User: The target is a barstar (barnase inhibitor) domain-containing protein from Gammaproteobacteria.

Target sequence: MDVTFFTEVDDNAFKSSDDIPDDSILGGGRFTKDNISELLECFKSGSSAQTDNLWLLSVNFSETLSIIDDEKIKIIAEHWSQESSWGNTDVNAVDLANHLLELKYSYSNSSKRIWVFFE

Starting binder: SGNLSPFQRRVAADAEILVERLKDRSVEEKEAFLAALQQRQPYLAWLVHLMLKKHMRENGLPAEELVFPPRYRQ

Model: Every structure and change in binding here is a prediction, not a measurement.

User: What happens on changing the binder's histidine 49 to arginine and tyrosine 72 to histidine?

Model: Predicted affinity decreases sharply. Originally, His49 hydrogen-bonds to target Asp2, and Tyr72 rests against target Thr89 and Val91. The variant cannot be placed reliably, so its contacts are unknown. The start remains the running best.

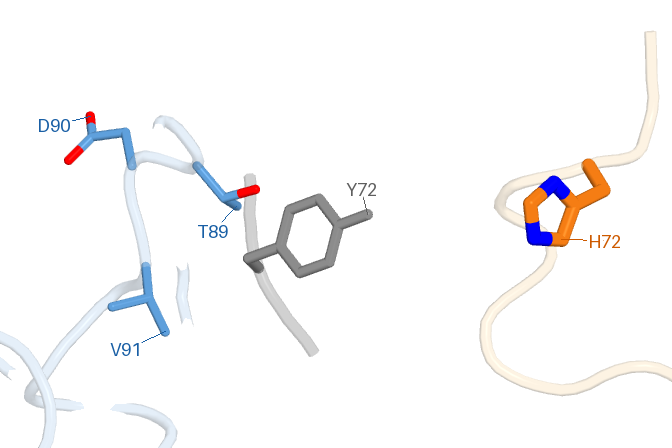
Tyrosine 72 to histidine, overlaid on the earlier pose, with the old side chain gray, the new orange, and target Thr89, Asp90 and Val91 blue. Each close-up shows one of several predicted models, with close polar atoms joined by dashes; the description keeps to bonds found in a majority of the models.

User: And phenylalanine 7 to asparagine with proline 42 to isoleucine?

Model: Predicted binding is essentially unchanged, so neither edit is kept. Asn7 gives up the ring's contacts with target Glu102, Tyr105 and Ser106, while Ile42 retains target His99 and Glu102. New salt bridges from binder Lys53 and Arg57 to target Glu119 may compensate.

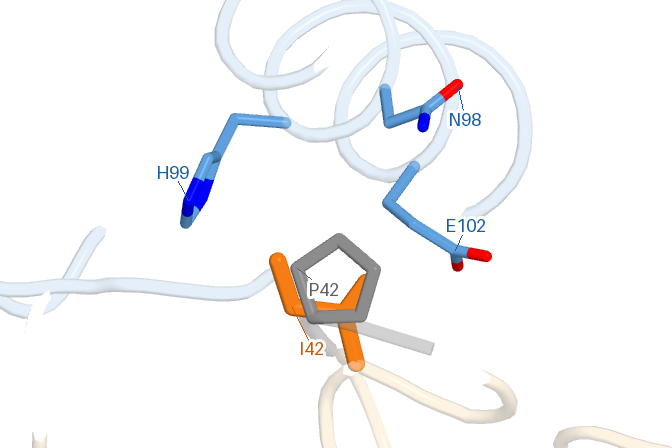
Proline 42 to isoleucine, beside target Asn98, His99 and Glu102.

User: What about leucine 50 to phenylalanine, arginine 57 to isoleucine and tyrosine 72 to phenylalanine?

Model: This step is expected to hurt badly. Isoleucine cannot reproduce Arg57's salt bridge to target Asp18, a possible cause, though the new binding arrangement is uncertain.

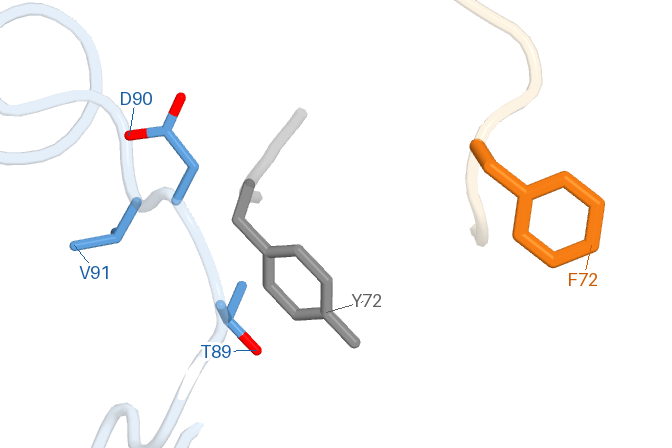
Tyrosine 72 to phenylalanine, overlaid near target Thr89, Asp90 and Val91.

User: Glycine 2 to lysine, serine 5 to tyrosine and tyrosine 72 to histidine?

Model: The modelled interaction gets weaker. Binder Gly2 and Ser5 only graze the target, whereas Tyr72 sits against it. Without a dependable structure, the cause stays open.

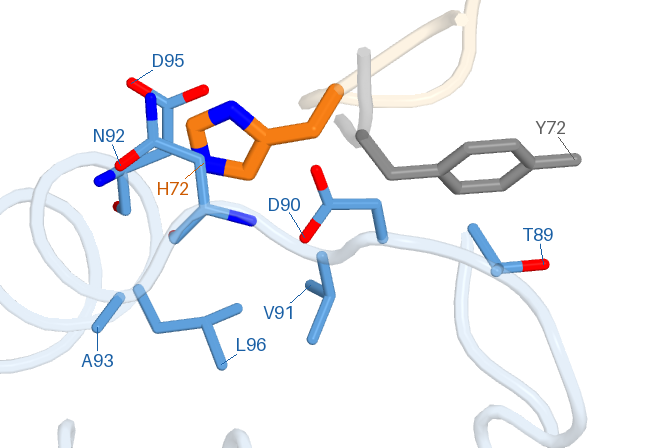
Tyrosine 72 to histidine, overlaid near target Thr89, Val91 and Asp95.

User: Proline 69 to tyrosine and tyrosine 72 to glutamine?

Model: Predicted binding is reduced. Pro69 merely brushes target Arg30, so losing the ring beside target Thr89 and Val91 may matter more, but the new contacts are unresolved.

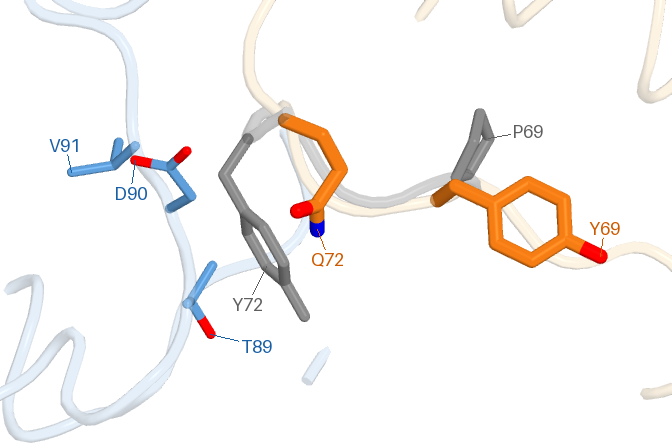
Tyrosine 72 to glutamine and proline 69 to tyrosine, with target Thr89, Asp90 and Val91.

User: How do lysine 53 to glutamate and glutamine 74 to leucine fare?

Model: Predicted affinity decreases greatly. Lys53 forms a salt bridge with target Asp2, which glutamate would plausibly repel, although no reliable pose confirms this.

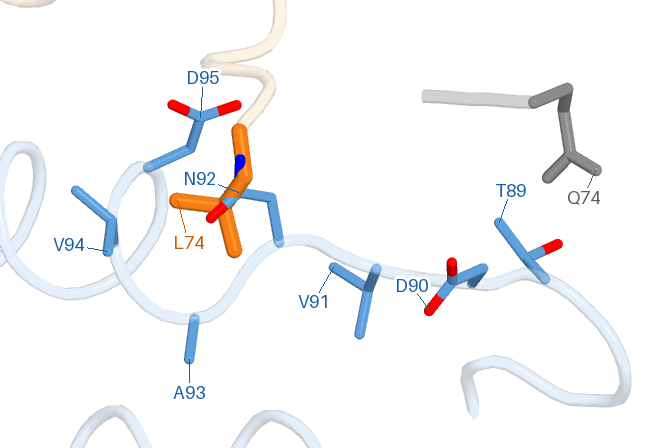
Glutamine 74 to leucine, overlaid near target Asp90, Val91 and Asn92.

User: Phenylalanine 7 to tryptophan with tyrosine 72 to histidine?

Model: The pair is expected to hurt. Both original rings lie against the target, and with the variant's placement uncertain, neither edit can be singled out.

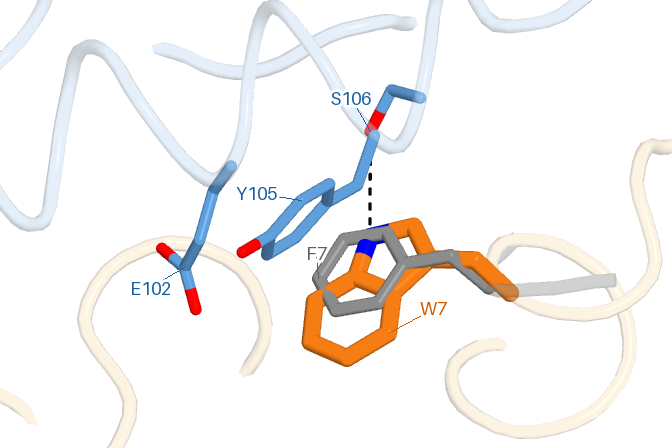
Phenylalanine 7 to tryptophan, beside target Glu102, Tyr105 and Ser106.

User: Lysine 54 to glutamine and arginine 73 to aspartate?

Model: The modelled interaction gets much weaker. The original residues only skim target Asp18 and Asp90, respectively. The new contacts are unclear, but a more negative binder may suit these acidic patches poorly.

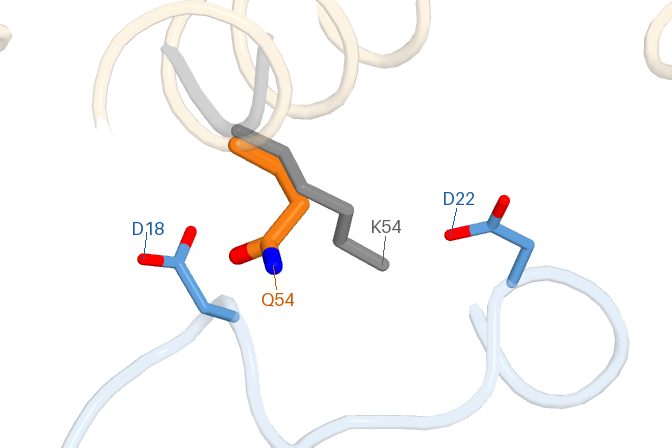
Lysine 54 to glutamine, near target Asp18 and Asp22.

User: What of leucine 4 to serine and arginine 57 to histidine?

Model: Predicted affinity decreases. Serine may lose Leu4's contact with target Asp23, and mostly neutral histidine is a poor salt-bridge partner for target Asp18. Both are inferences from the starting structure alone.

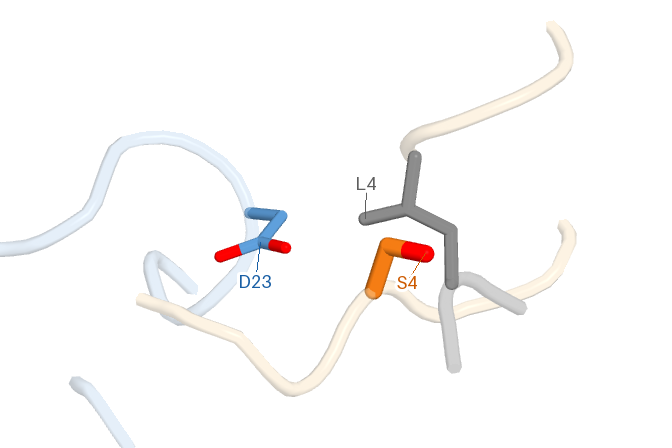
Leucine 4 to serine, overlaid near target Asp23.

User: Serine 1 to lysine and lysine 54 to aspartate?

Model: Predicted binding is greatly reduced. No trustworthy pose emerges, but again a positive charge near target Asp18 disappears, this time for a potentially repulsive acid.

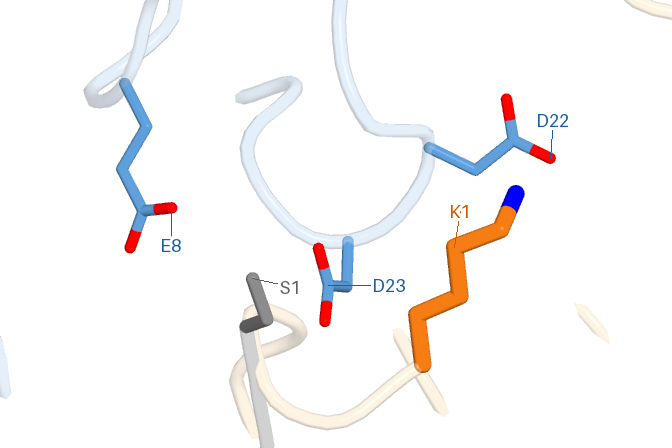
Serine 1 to lysine, overlaid near target Glu8, Asp22 and Asp23.

User: Arginine 57 to histidine and phenylalanine 68 to alanine?

Model: These edits are expected to hurt severely. The geometry is uncertain, but they probably sacrifice both the bridge to target Asp18 and the ring's contact with target Gly29 and Arg30.

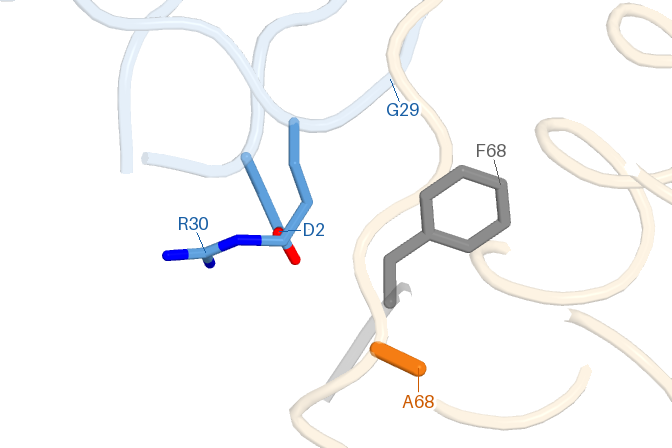
Phenylalanine 68 to alanine, overlaid near target Asp2, Gly29 and Arg30.

User: Leucine 4 to methionine and tyrosine 43 to alanine?

Model: Predicted affinity increases greatly, making this the running best. Met4 still touches target Asp23. In the binder's third helix, Ala43 loses tyrosine's contacts with target Ile25 through Gly27 but keeps its backbone hydrogen bond to target Glu102. Binder Gln8 gains a bond to the backbone of target Asp23. Less bulk may let the binder settle better, though neither edit is tested alone.

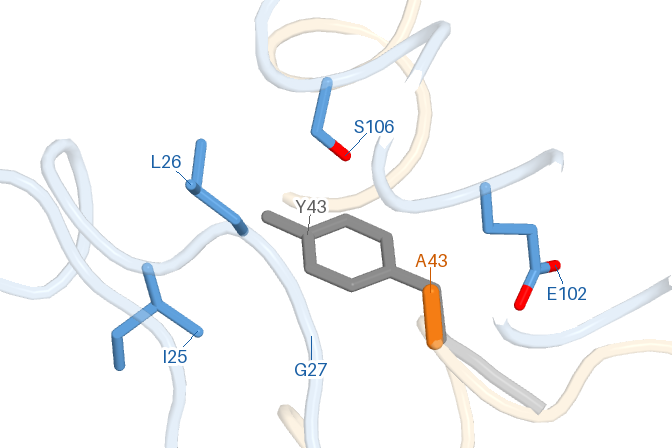
Tyrosine 43 to alanine, among target Ile25, Leu26, Gly27 and Glu102.

User: From there, serine 1 to arginine, glutamine 39 to glutamate and tryptophan 46 to asparagine?

Model: The modelled interaction gets far weaker. Trp46 spans target Asp2 through Thr4 and Gly27 through Gly29, while Asn46 reaches only Gly27 and Gly28. Binder His49 also loses its bond to target Asp2. These losses probably outweigh new salt bridges, including Arg1's to target Asp23.

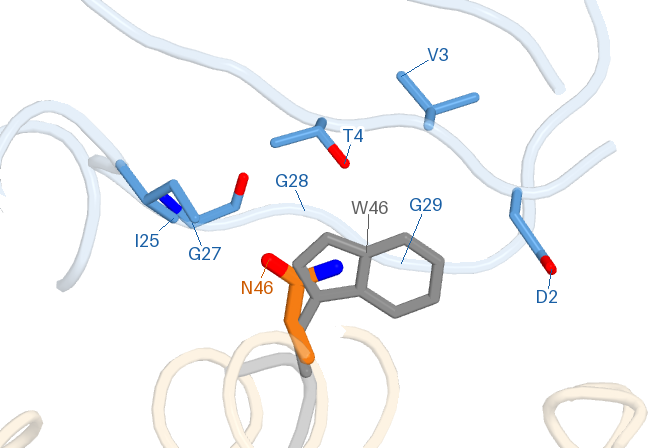
Tryptophan 46 to asparagine, over target Thr4, Gly27 and Gly28.

User: Alanine 12 to leucine, glutamine 39 to lysine and tryptophan 46 to phenylalanine?

Model: Predicted binding is improved, and all three edits carry forward. Leu12 newly reaches target Asp23, while Lys39 only brushes target Asn98. Phe46 loses the hydrogen bond to target Thr4 but covers much the same strand surface, where glycines likely leave room for a flat ring.

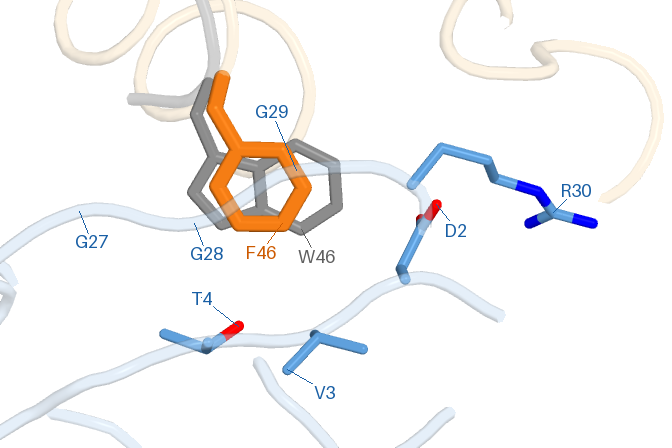
Tryptophan 46 to phenylalanine, over target Val3, Thr4, Gly28 and Gly29.

User: Phenylalanine 46 to histidine, lysine 53 to arginine and arginine 71 to phenylalanine?

Model: Predicted binding is about the same, so the running best stands. His46 hydrogen-bonds to target Val3, Thr4 and Gly29. Phe71 trades a salt bridge with target Asp95 for contacts including Phe31, Trp86 and Leu96. Arg53 keeps target Asp2 but loses Glu119. Gains and losses may cancel.

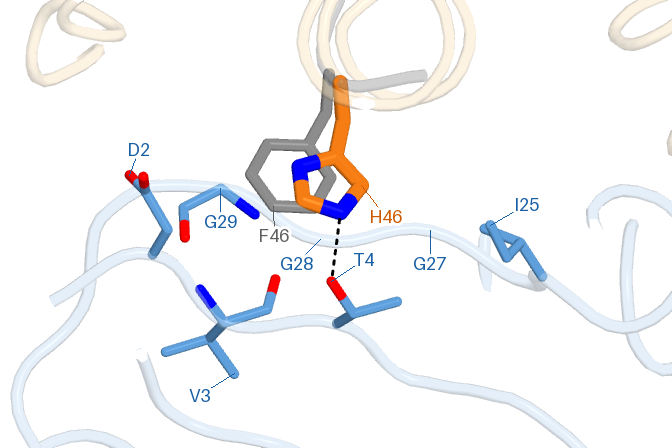
Phenylalanine 46 to histidine, beside target Val3, Thr4 and Gly29.

User: Phenylalanine 7 to aspartate, phenylalanine 46 to serine and histidine 49 to arginine?

Model: Predicted affinity decreases steeply. The complex is too uncertain to read, but stripping away interface rings and putting an acid near target Glu102 could both contribute.

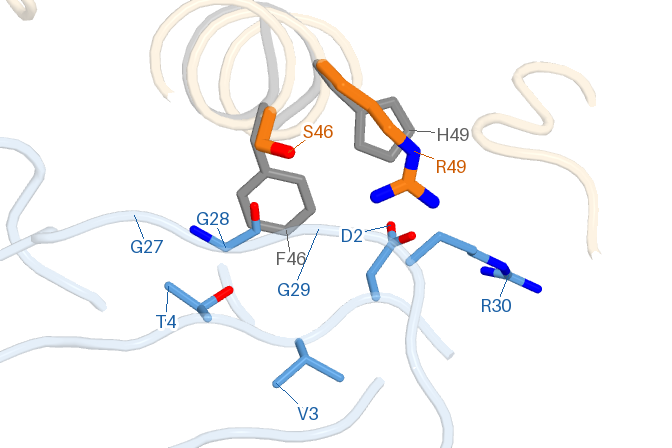
Phenylalanine 46 to serine and histidine 49 to arginine, overlaid near target Asp2, Thr4 and Gly28.

User: Alanine 43 to serine and arginine 71 to tyrosine?

Model: The modelled interaction gets stronger, giving a new running best. Ser43 stays small while adding hydrogen bonds to target Glu102 and the backbone of Leu26. Tyr71 lies against target Phe31, Asp95 and Leu96, and binder Lys39 takes over the salt bridge to Asp95. Either edit could be responsible.

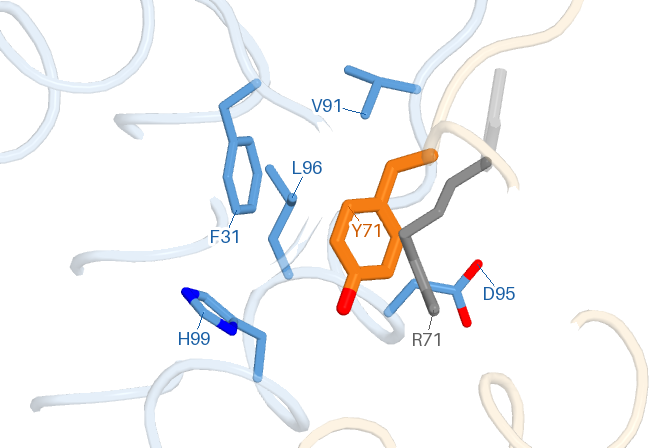
Arginine 71 to tyrosine, beside target Phe31, Asp95 and Leu96.

User: Serine 43 to alanine and leucine 50 to aspartate?

Model: This step is expected to hurt greatly. Ala43 loses serine's added hydrogen bonds. Asp50 bonds to target Ser17 but sits close to target Asp22, so repulsion may compound the loss.

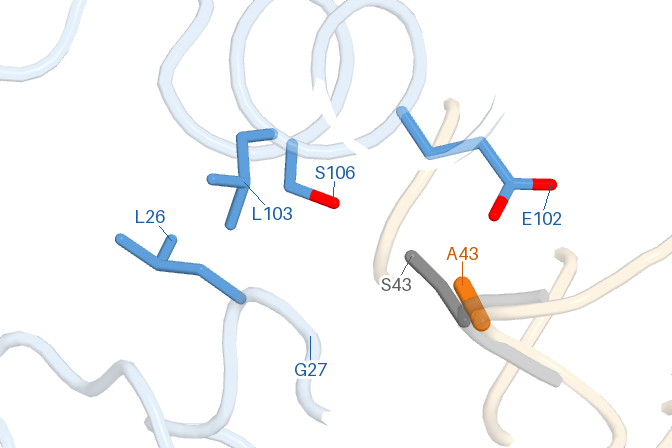
Serine 43 to alanine, near target Leu26 and Glu102.

User: Arginine 40 to tyrosine, serine 43 to asparagine and histidine 49 to glycine?

Model: Predicted binding is reduced. Tyr40 remains peripheral, and Asn43 keeps the bond to target Leu26 while exchanging one to Glu102 for one to Ser106. Gly49 loses hold of target Asp2, a plausible but unisolated cause.

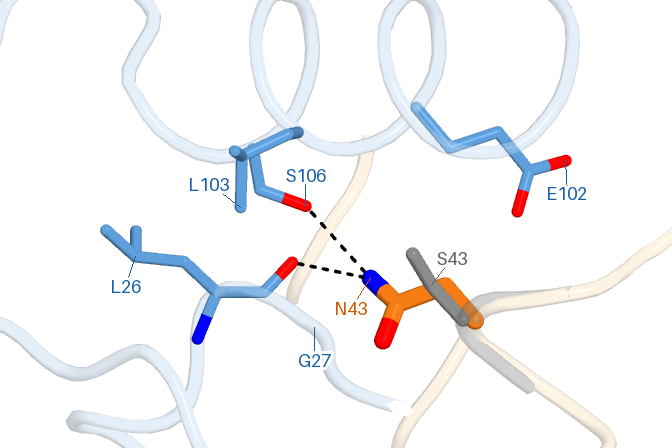
Serine 43 to asparagine, near target Leu26, Glu102 and Ser106.

User: Which design is best overall, and what does this target want?

Model: The best carries Met4, Leu12, Lys39, Ser43, Phe46 and Tyr71, and its predicted binding is greatly improved over the start.

Its sequence: SGNMSPFQRRVLADAEILVERLKDRSVEEKEAFLAALQKRQPSLAFLVHLMLKKHMRENGLPAEELVFPPYYRQ

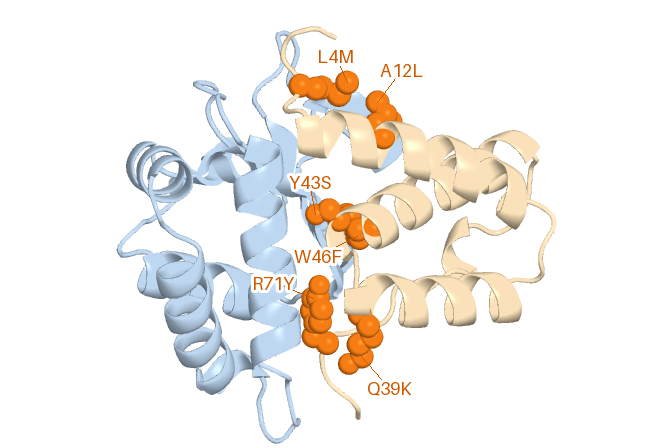
The final complex, with the target pale blue, the binder pale orange and side chains changed from the start as orange spheres.

The predictions favor an interface built around the binder's third helix, though grouped edits make each preference an inference. Position 43 suits a small residue, such as serine bonding to target Leu26 and Glu102. Position 46 suits an aromatic ring over the target's glycine-rich strand. Binder His49 and Lys53 engage target Asp2, while binder Lys54 and Arg57 supply positive charge near target Asp18.

On the flanks, the favored design sets binder Met4 and Leu12 against target Asp23, pairs binder Lys39 with target Asp95, and has aromatic residues at 68, 71 and 72. Every variant replacing Tyr72 fares worse, whereas binder Phe7 appears replaceable in at least one combination.

The predictions argue against a bulky ring at 43, small polar residues at 46, replacing His49 or Arg57, and acids at 50, 53 or 54, beside the target's own negative charges.